Biochemist: The target is phosphoenolpyruvate--glycerone phosphotransferase from Staphylococcaceae, possibly a single domain of it, and the binder is a nanobody.

Target: MTNIVIISHSKEIAEGTKALLNQMAGDVNVIVQGGVDGKIGTSYDHIQELINELTDDALCFYDIGSAEMNLDLAIEMYEGDQRIEKVQAPIVEGSFTAAVQLSVGSSIEQTLGELNKTFG

Starting nanobody: EVQLVESGGRLVRTGGSLRLSCAASGFTSSIKGVGWFRQAPGKEREVVAAIDFDGNEIYHADFVKGRFTISRDNAKNTVYLQMNSLKPEDTAVYYCAARLKNSSVPGRASNAYWGQGTQVTVSS

In silico complex, binder last:
């Protein structure tokens, strides 16, 4: 199953978004990374570790500041076999749209198509 | 299209300093940021530092913090890497790469343009 990856400046935003998706969209795989040592920010090293450990394709969402930069760097350095896609959509609304699509069996291509139509 | 040219790599002694330049040309308005990367023989390429032009977000890898500084000269479309307190383990080919604002192709378009690299050698 395609993963939904949430990268946020805030641990609370990342975890809260995961909780929302699990309650509203059911059996979707949501992986989150937010904050640095309990503070606001993003950790390139933790994002890189998350990305390198993926066993399926991923749709990645991000919020503000260094979240996009560090995600871009991690994707750039990725040498594995999974398809990793950065999504230009609001972190909560976009990830929820993706979760709904994946929960009903949509492919990554169909899900990206819906995201682009809604938020593009 | 965007073109990147690195310069400034050379042989230096341990403890020395060096400044690398990454000069951008072409459709430079499409660039949202630049990263410096390095690859030593037999090792994987790694991120050294990066700068986003919007908001001036800056990243430095932990292994270079306090020693290397990334900076930008807006007037010359040039990004620099100031390298101080150099160690033999800093020996590598250093590359710069541009991150583009408009990434319609998933995943790979974020670093579509790489320079050819510049060799830095730190002798003991």

Where do they meet?

Structural biologist: On a largely helical surface, where the target's hydrophobic Y44, M69, L73 and M77 lie beside the acidic E68, D72 and E76. Every structure and binding outcome here comes from computation, not measurement. Numbering is sequential along each chain, with no antibody scheme, and each design is compared with the best so far, the incumbent.

Biochemist: What do E to M at position 57 and N to A at position 111 do to the strength of the complex?

Structural biologist: They are predicted to weaken it. E57 in CDR2 rests against the target's G65 and M69, while N111 in CDR3 grazes its E76. The variant cannot be placed reliably, and the two effects cannot be separated.

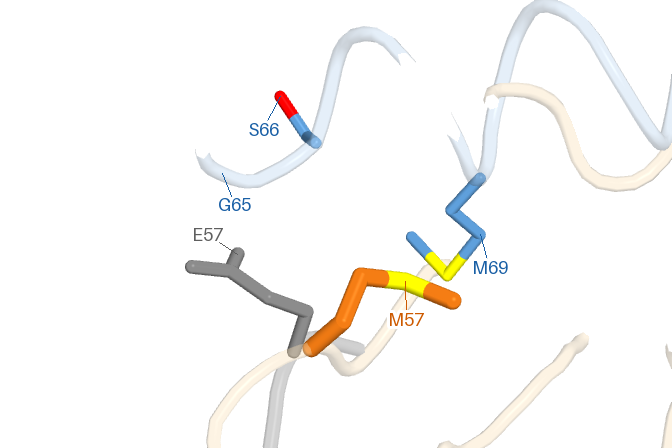
E to M at position 57 on the earlier pose, with the old side chain gray, the new one orange and target G65, S66 and M69 blue. Here and below, any dashes link polar atoms that lie close in one sampled model; a bond that most other predictions lack is treated as absent in the text.

Biochemist: True or false: E to M at position 57 with N to Y at position 111 binds less tightly than the incumbent.

Structural biologist: True, as modelled. Again no dependable pose emerges. Losing the glutamate beside target G65 and M69 is a plausible common cause, but neither design isolates it.

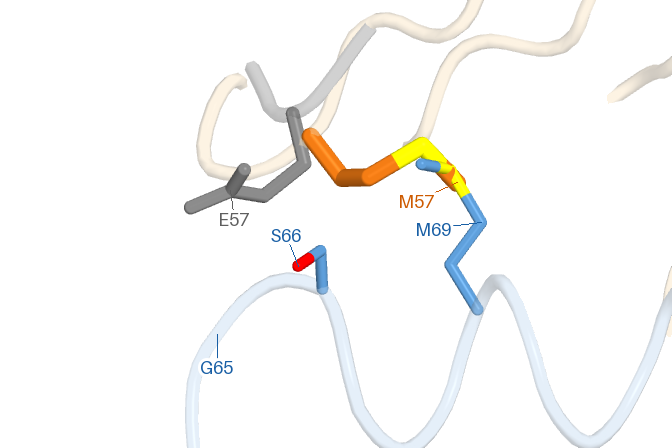
E to M at position 57, overlaid on the earlier pose near target G65, S66 and M69.

Biochemist: Does N to L at position 102 push affinity up or down?

Structural biologist: Down, by prediction. This CDR3 asparagine has no consistent target partner, and the leucine variant's placement is uncertain, so contacts do not explain the loss.

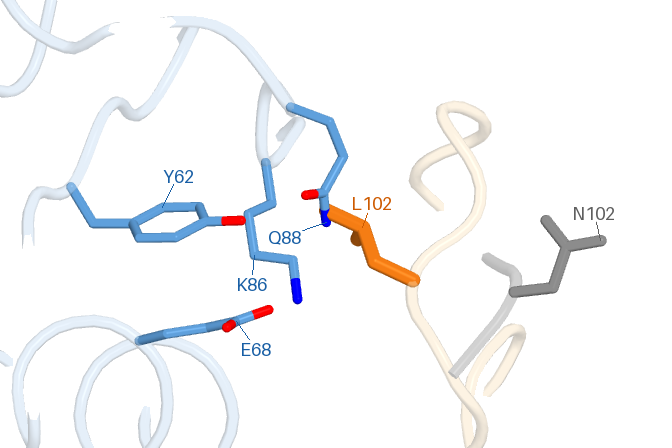
N to L at position 102 on the earlier pose, near target Y62, E68, K86 and Q88.

Biochemist: Would I to W at position 58 make a stronger or weaker candidate?

Structural biologist: Neither; predicted binding is about equivalent. Either side chain at this CDR2 position only brushes target M69. The neighbouring E57 trades packing on M69 for hydrogen bonds to target S66, without net benefit. The starting design stays.

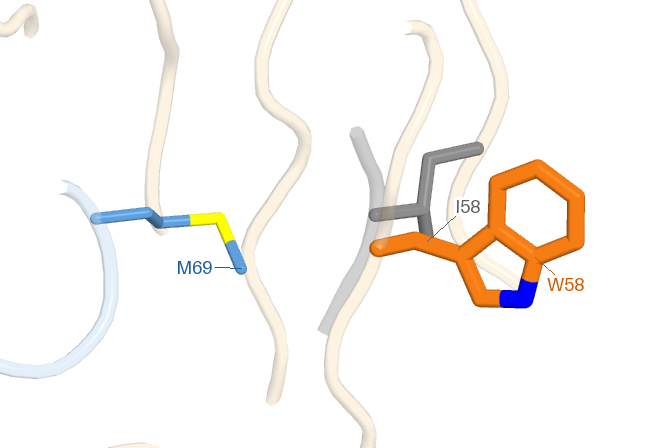
I to W at position 58, beside target M69.

Biochemist: What does A to W at position 50 do to the complex?

Structural biologist: It is expected to weaken it. This CDR2 alanine sits against target L73. The variant has no trustworthy pose, but I infer that an indole is too large for a space that suits a methyl group.

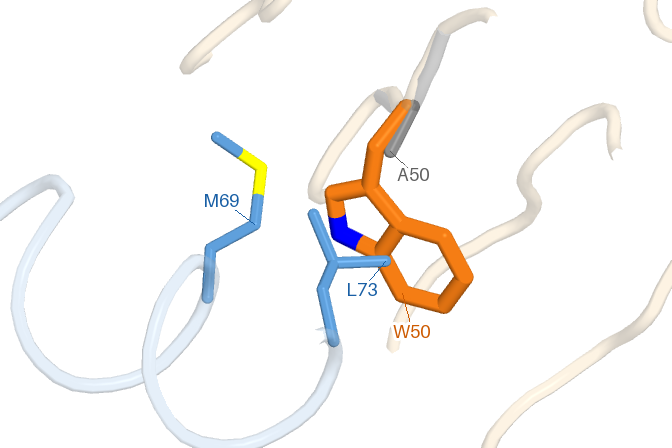
A to W at position 50 on the earlier pose, with target M69 and L73.

Biochemist: True or false: G to T at position 55 with R to W at position 99 loosens binding.

Structural biologist: False; predicted binding is tighter, and both swaps enter the incumbent. R99 in CDR3 lies against target M69 and forms a salt bridge with D72. Tryptophan gives up that bridge but spreads across D72, L73 and E76, so a broad ring may suit this helix. In CDR2, threonine just reaches target G65, where glycine has no steady contact.

Elsewhere, the binder's K32 gains packing on target E68, E57 exchanges M69 for hydrogen bonds to S66, and G107 loses its backbone bond to target E85. Neither swap can take sole credit.

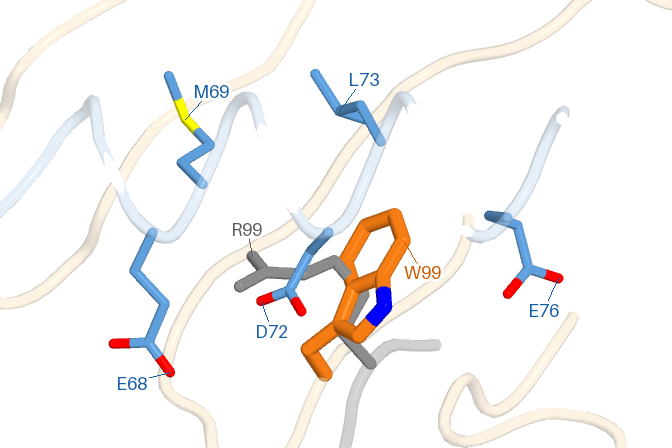
R to W at position 99, with target M69, D72, L73 and E76.

Biochemist: Which way does G to Y at position 107 move affinity?

Structural biologist: Far down, in the prediction. This CDR3 glycine lightly touches target R83 and E85. The variant finds no convincing pose; perhaps the loop needs glycine's small size or backbone freedom.

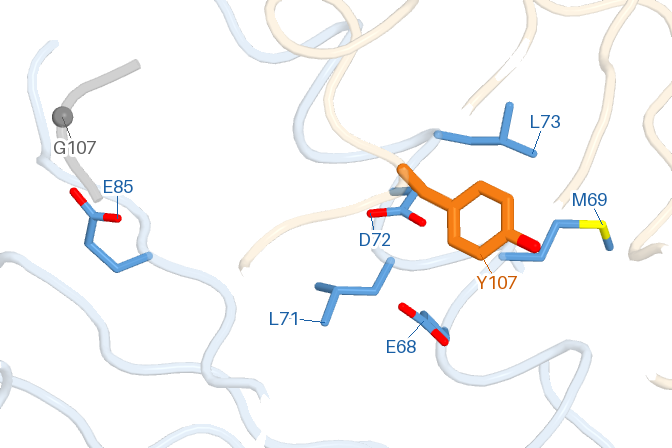
G to Y at position 107 on the earlier pose, with target residues including L71, D72 and E85.

Biochemist: Is E to F at position 57 a stronger or weaker candidate?

Structural biologist: Much weaker, as computed. In the incumbent, E57 nestles against target H9 and S66 and hydrogen-bonds to both, including the S66 backbone. Phenylalanine's side chain cannot make those bonds, a likely reason, although the variant's pose is uncertain.

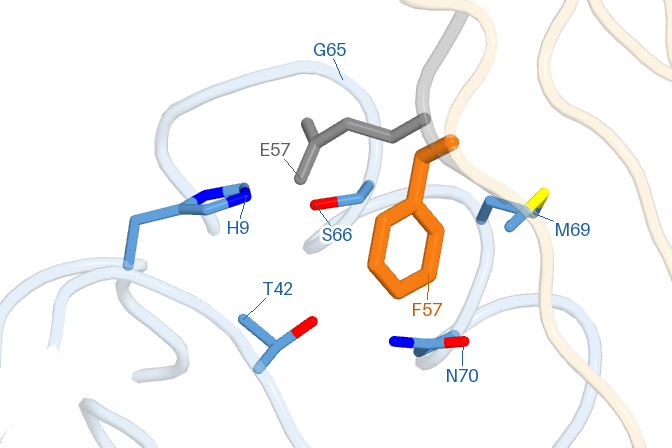
E to F at position 57, near target H9, G65, S66 and M69.

Biochemist: What does Y to E at position 59 do to binding?

Structural biologist: It greatly weakens predicted binding. Y59 in CDR2 leans on target Y44. With no reliable new pose, I can only infer that losing the ring and bringing a negative charge near target D45 are unfavorable.

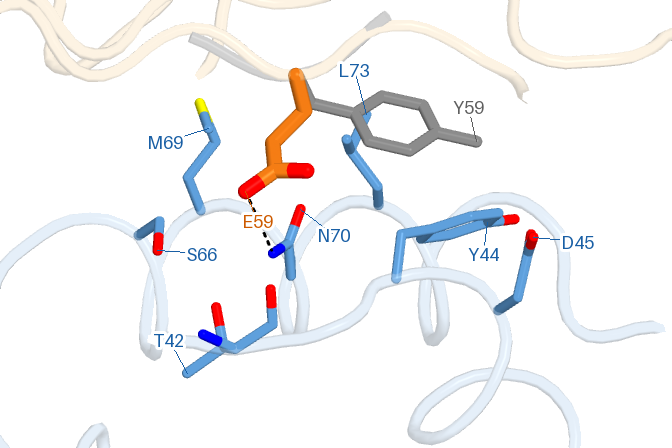
Y to E at position 59, near target Y44, D45 and L73.

Biochemist: True or false: E to M at position 57 with Y to W at position 59 binds less tightly.

Structural biologist: True, by a wide predicted margin. The swaps remove the carboxylate that bonds to target H9 and S66 and enlarge the ring beside Y44. Either could matter, and the variant's placement is too doubtful to say more.

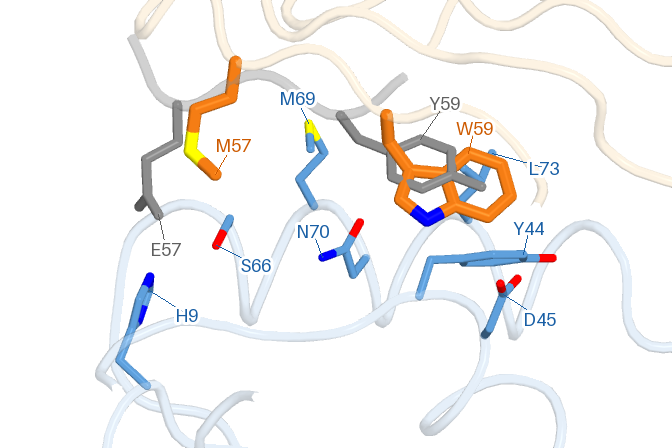
E to M at position 57 and Y to W at position 59, with target H9, Y44, D45 and S66.

Biochemist: Does P to S at position 106 raise or lower affinity?

Structural biologist: It raises predicted affinity, and the swap is kept. Proline in CDR3 skims target L112 and N116, whereas serine settles against L112. The binder's N102 and V105 gain backbone hydrogen bonds with target Q88, and Y59 gains a hydrogen bond to D45. Removing proline's constraint may let the loop fit more closely.

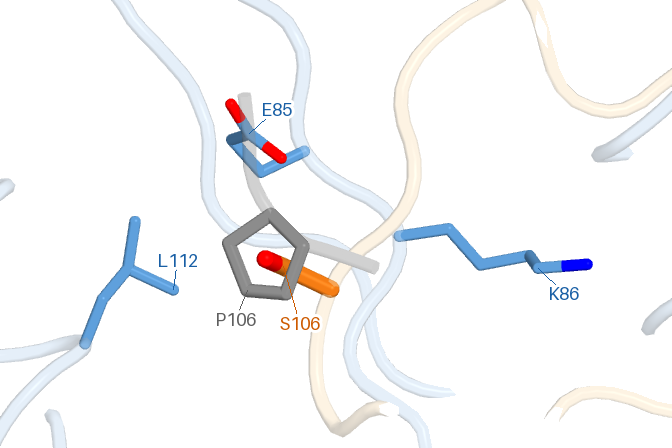
P to S at position 106, with the old binder laid onto the new pose near target E85, K86 and L112.

Biochemist: Would E to D at position 57 be stronger or weaker?

Structural biologist: Weaker, the prediction suggests. Aspartate keeps the charge and a hydrogen bond to target S66, but loses H9 and the S66 backbone bond, probably because it is shorter. The binder's K32 also loses its salt bridge to D72, and D52 its contact with M69.

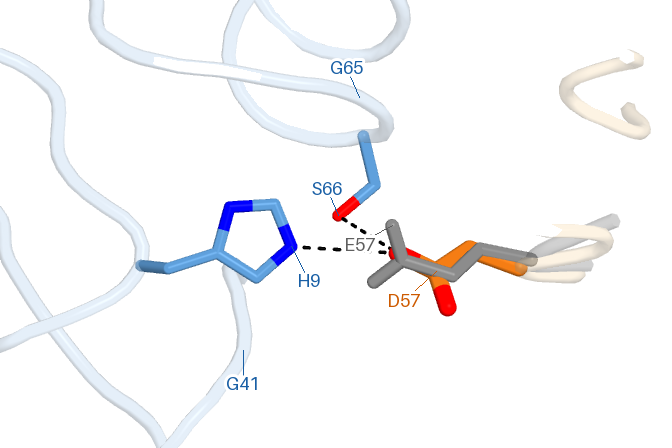
E to D at position 57, with target H9, G41, G65 and S66.

Biochemist: What does D to E at position 52 do to the complex?

Structural biologist: It weakens the modelled complex. Both residues at this CDR2 position lie against target G65 and M69, so the contacts leave the difference unexplained.

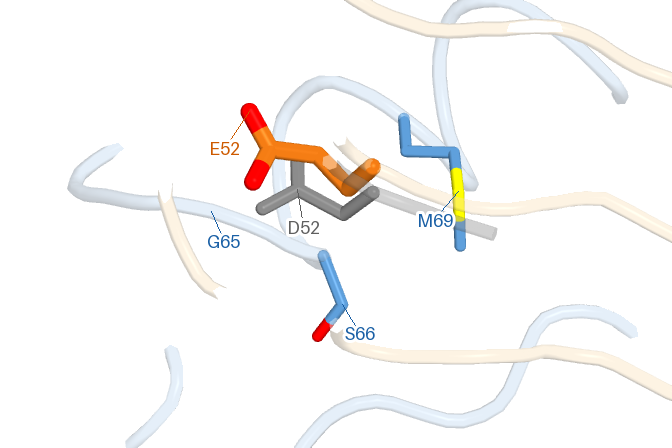
D to E at position 52, with target G65, S66 and M69.

Biochemist: True or false: Y to W at position 59, on its own, binds less tightly than the incumbent.

Structural biologist: True; predicted binding is far weaker. Tryptophan still meets target Y44 but loses the hydrogen bond to D45. The binder's K32 loses its bridge to D72, though R108 gains a backbone bond to E85. Since glutamate also fares badly here, tyrosine's particular shape may matter.

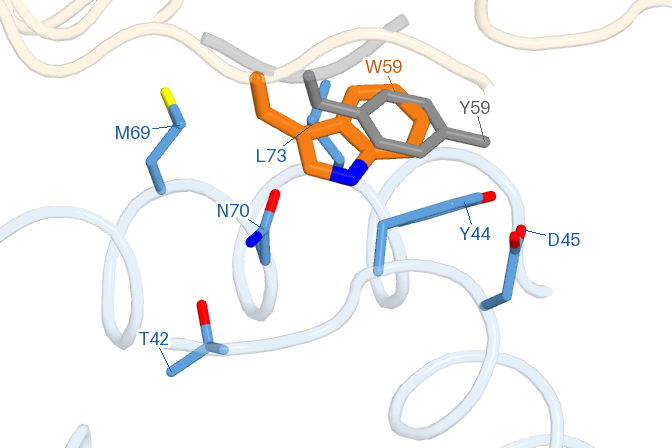
Y to W at position 59, near target Y44, D45 and L73.

Biochemist: Do E to H at position 57 and N to Y at position 102 push affinity up or down?

Structural biologist: Sharply down, as computed. Histidine touches target S66 and M69 without glutamate's hydrogen bonds. Tyrosine lies against target K86 and Q88, but the backbone bond to Q88 disappears. Among other shifts, the binder's W99 gains a hydrogen bond to D72 while K32 loses its bridge there. The added contacts apparently cannot compensate, though neither swap is isolated.

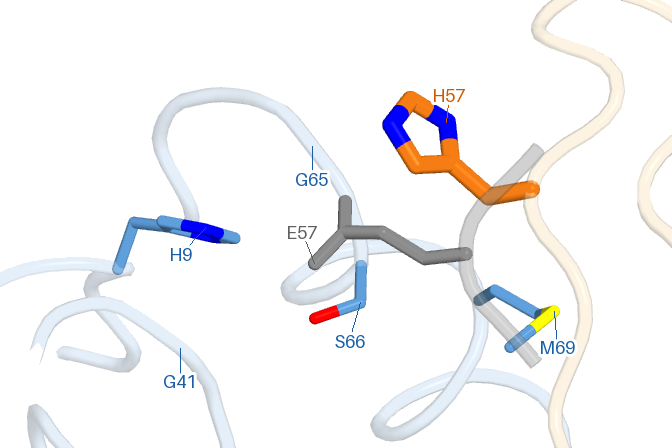
E to H at position 57, with target H9, S66 and M69.

Biochemist: Would G to N at position 33 make a stronger or weaker candidate?

Structural biologist: Stronger, by prediction, and it becomes the incumbent. Glycine in CDR1 has no lasting target contact, whereas asparagine rests on M69 and hydrogen-bonds to D72. A neutral amide seems suited to this border between hydrophobic and acidic surface. The binder's S106 and R108 gain backbone bonds to N116 and E85 respectively, while K32 loses its D72 bridge and R45 leaves M77.

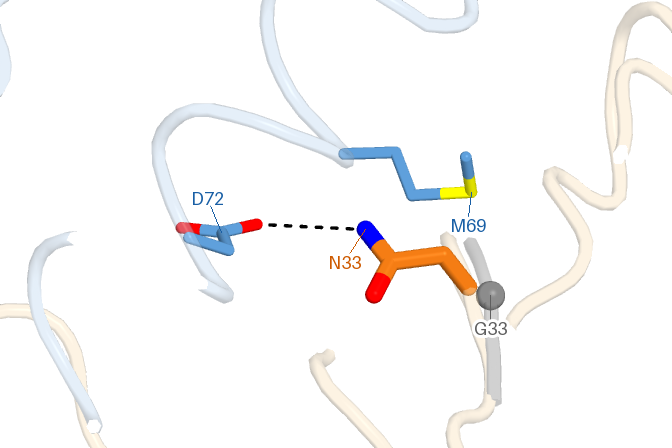
G to N at position 33, with target M69 and D72.

Biochemist: Which design ranks highest overall?

Structural biologist: The one combining G to N at position 33, G to T at position 55, R to W at position 99 and P to S at position 106. It is predicted to bind far better than the start, with a confidently modelled interface.

Its sequence: EVQLVESGGRLVRTGGSLRLSCAASGFTSSIKNVGWFRQAPGKEREVVAAIDFDTNEIYHADFVKGRFTISRDNAKNTVYLQMNSLKPEDTAVYYCAAWLKNSSVSGRASNAYWGQGTQVTVSS

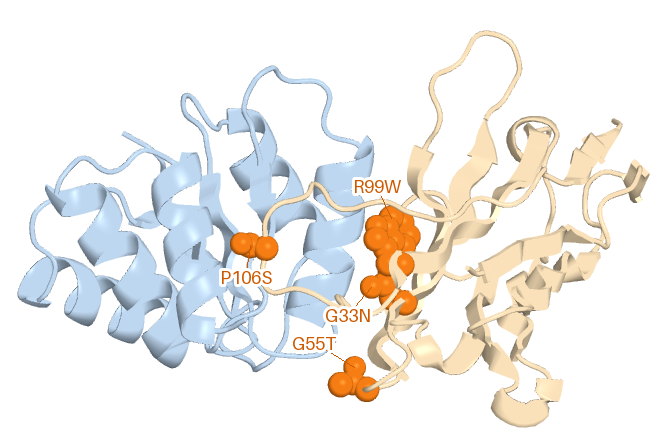
The whole final complex, with the target pale blue, the binder pale orange and side chains that differ from the start as orange spheres.

Biochemist: What does this target want from a binder?

Structural biologist: The predictions favor hydrophobic cover over the target's Y44, M69, L73 and M77. That comes from the binder's framework F37 and V47, a small A50, tyrosine at 59 and W99, whose benefit is seen only together with T55.

Around that patch they favor well-placed polar groups: glutamate at 57 reaching target H9 and S66, asparagine at 33 meeting D72, and lysine at 32 pairing with E68. In CDR3, serine is preferred to proline at 106, with V105 pairing backbones with target Q88 and lying against L115 and F119.

They disfavor large aromatics at binder positions 50 and 107, a shorter or uncharged residue at 57, glutamate at 52, glutamate or tryptophan at 59, and leucine at 102. Even swaps that preserve charge or aromatic character can cost predicted affinity, so reach and shape appear to matter alongside chemical class.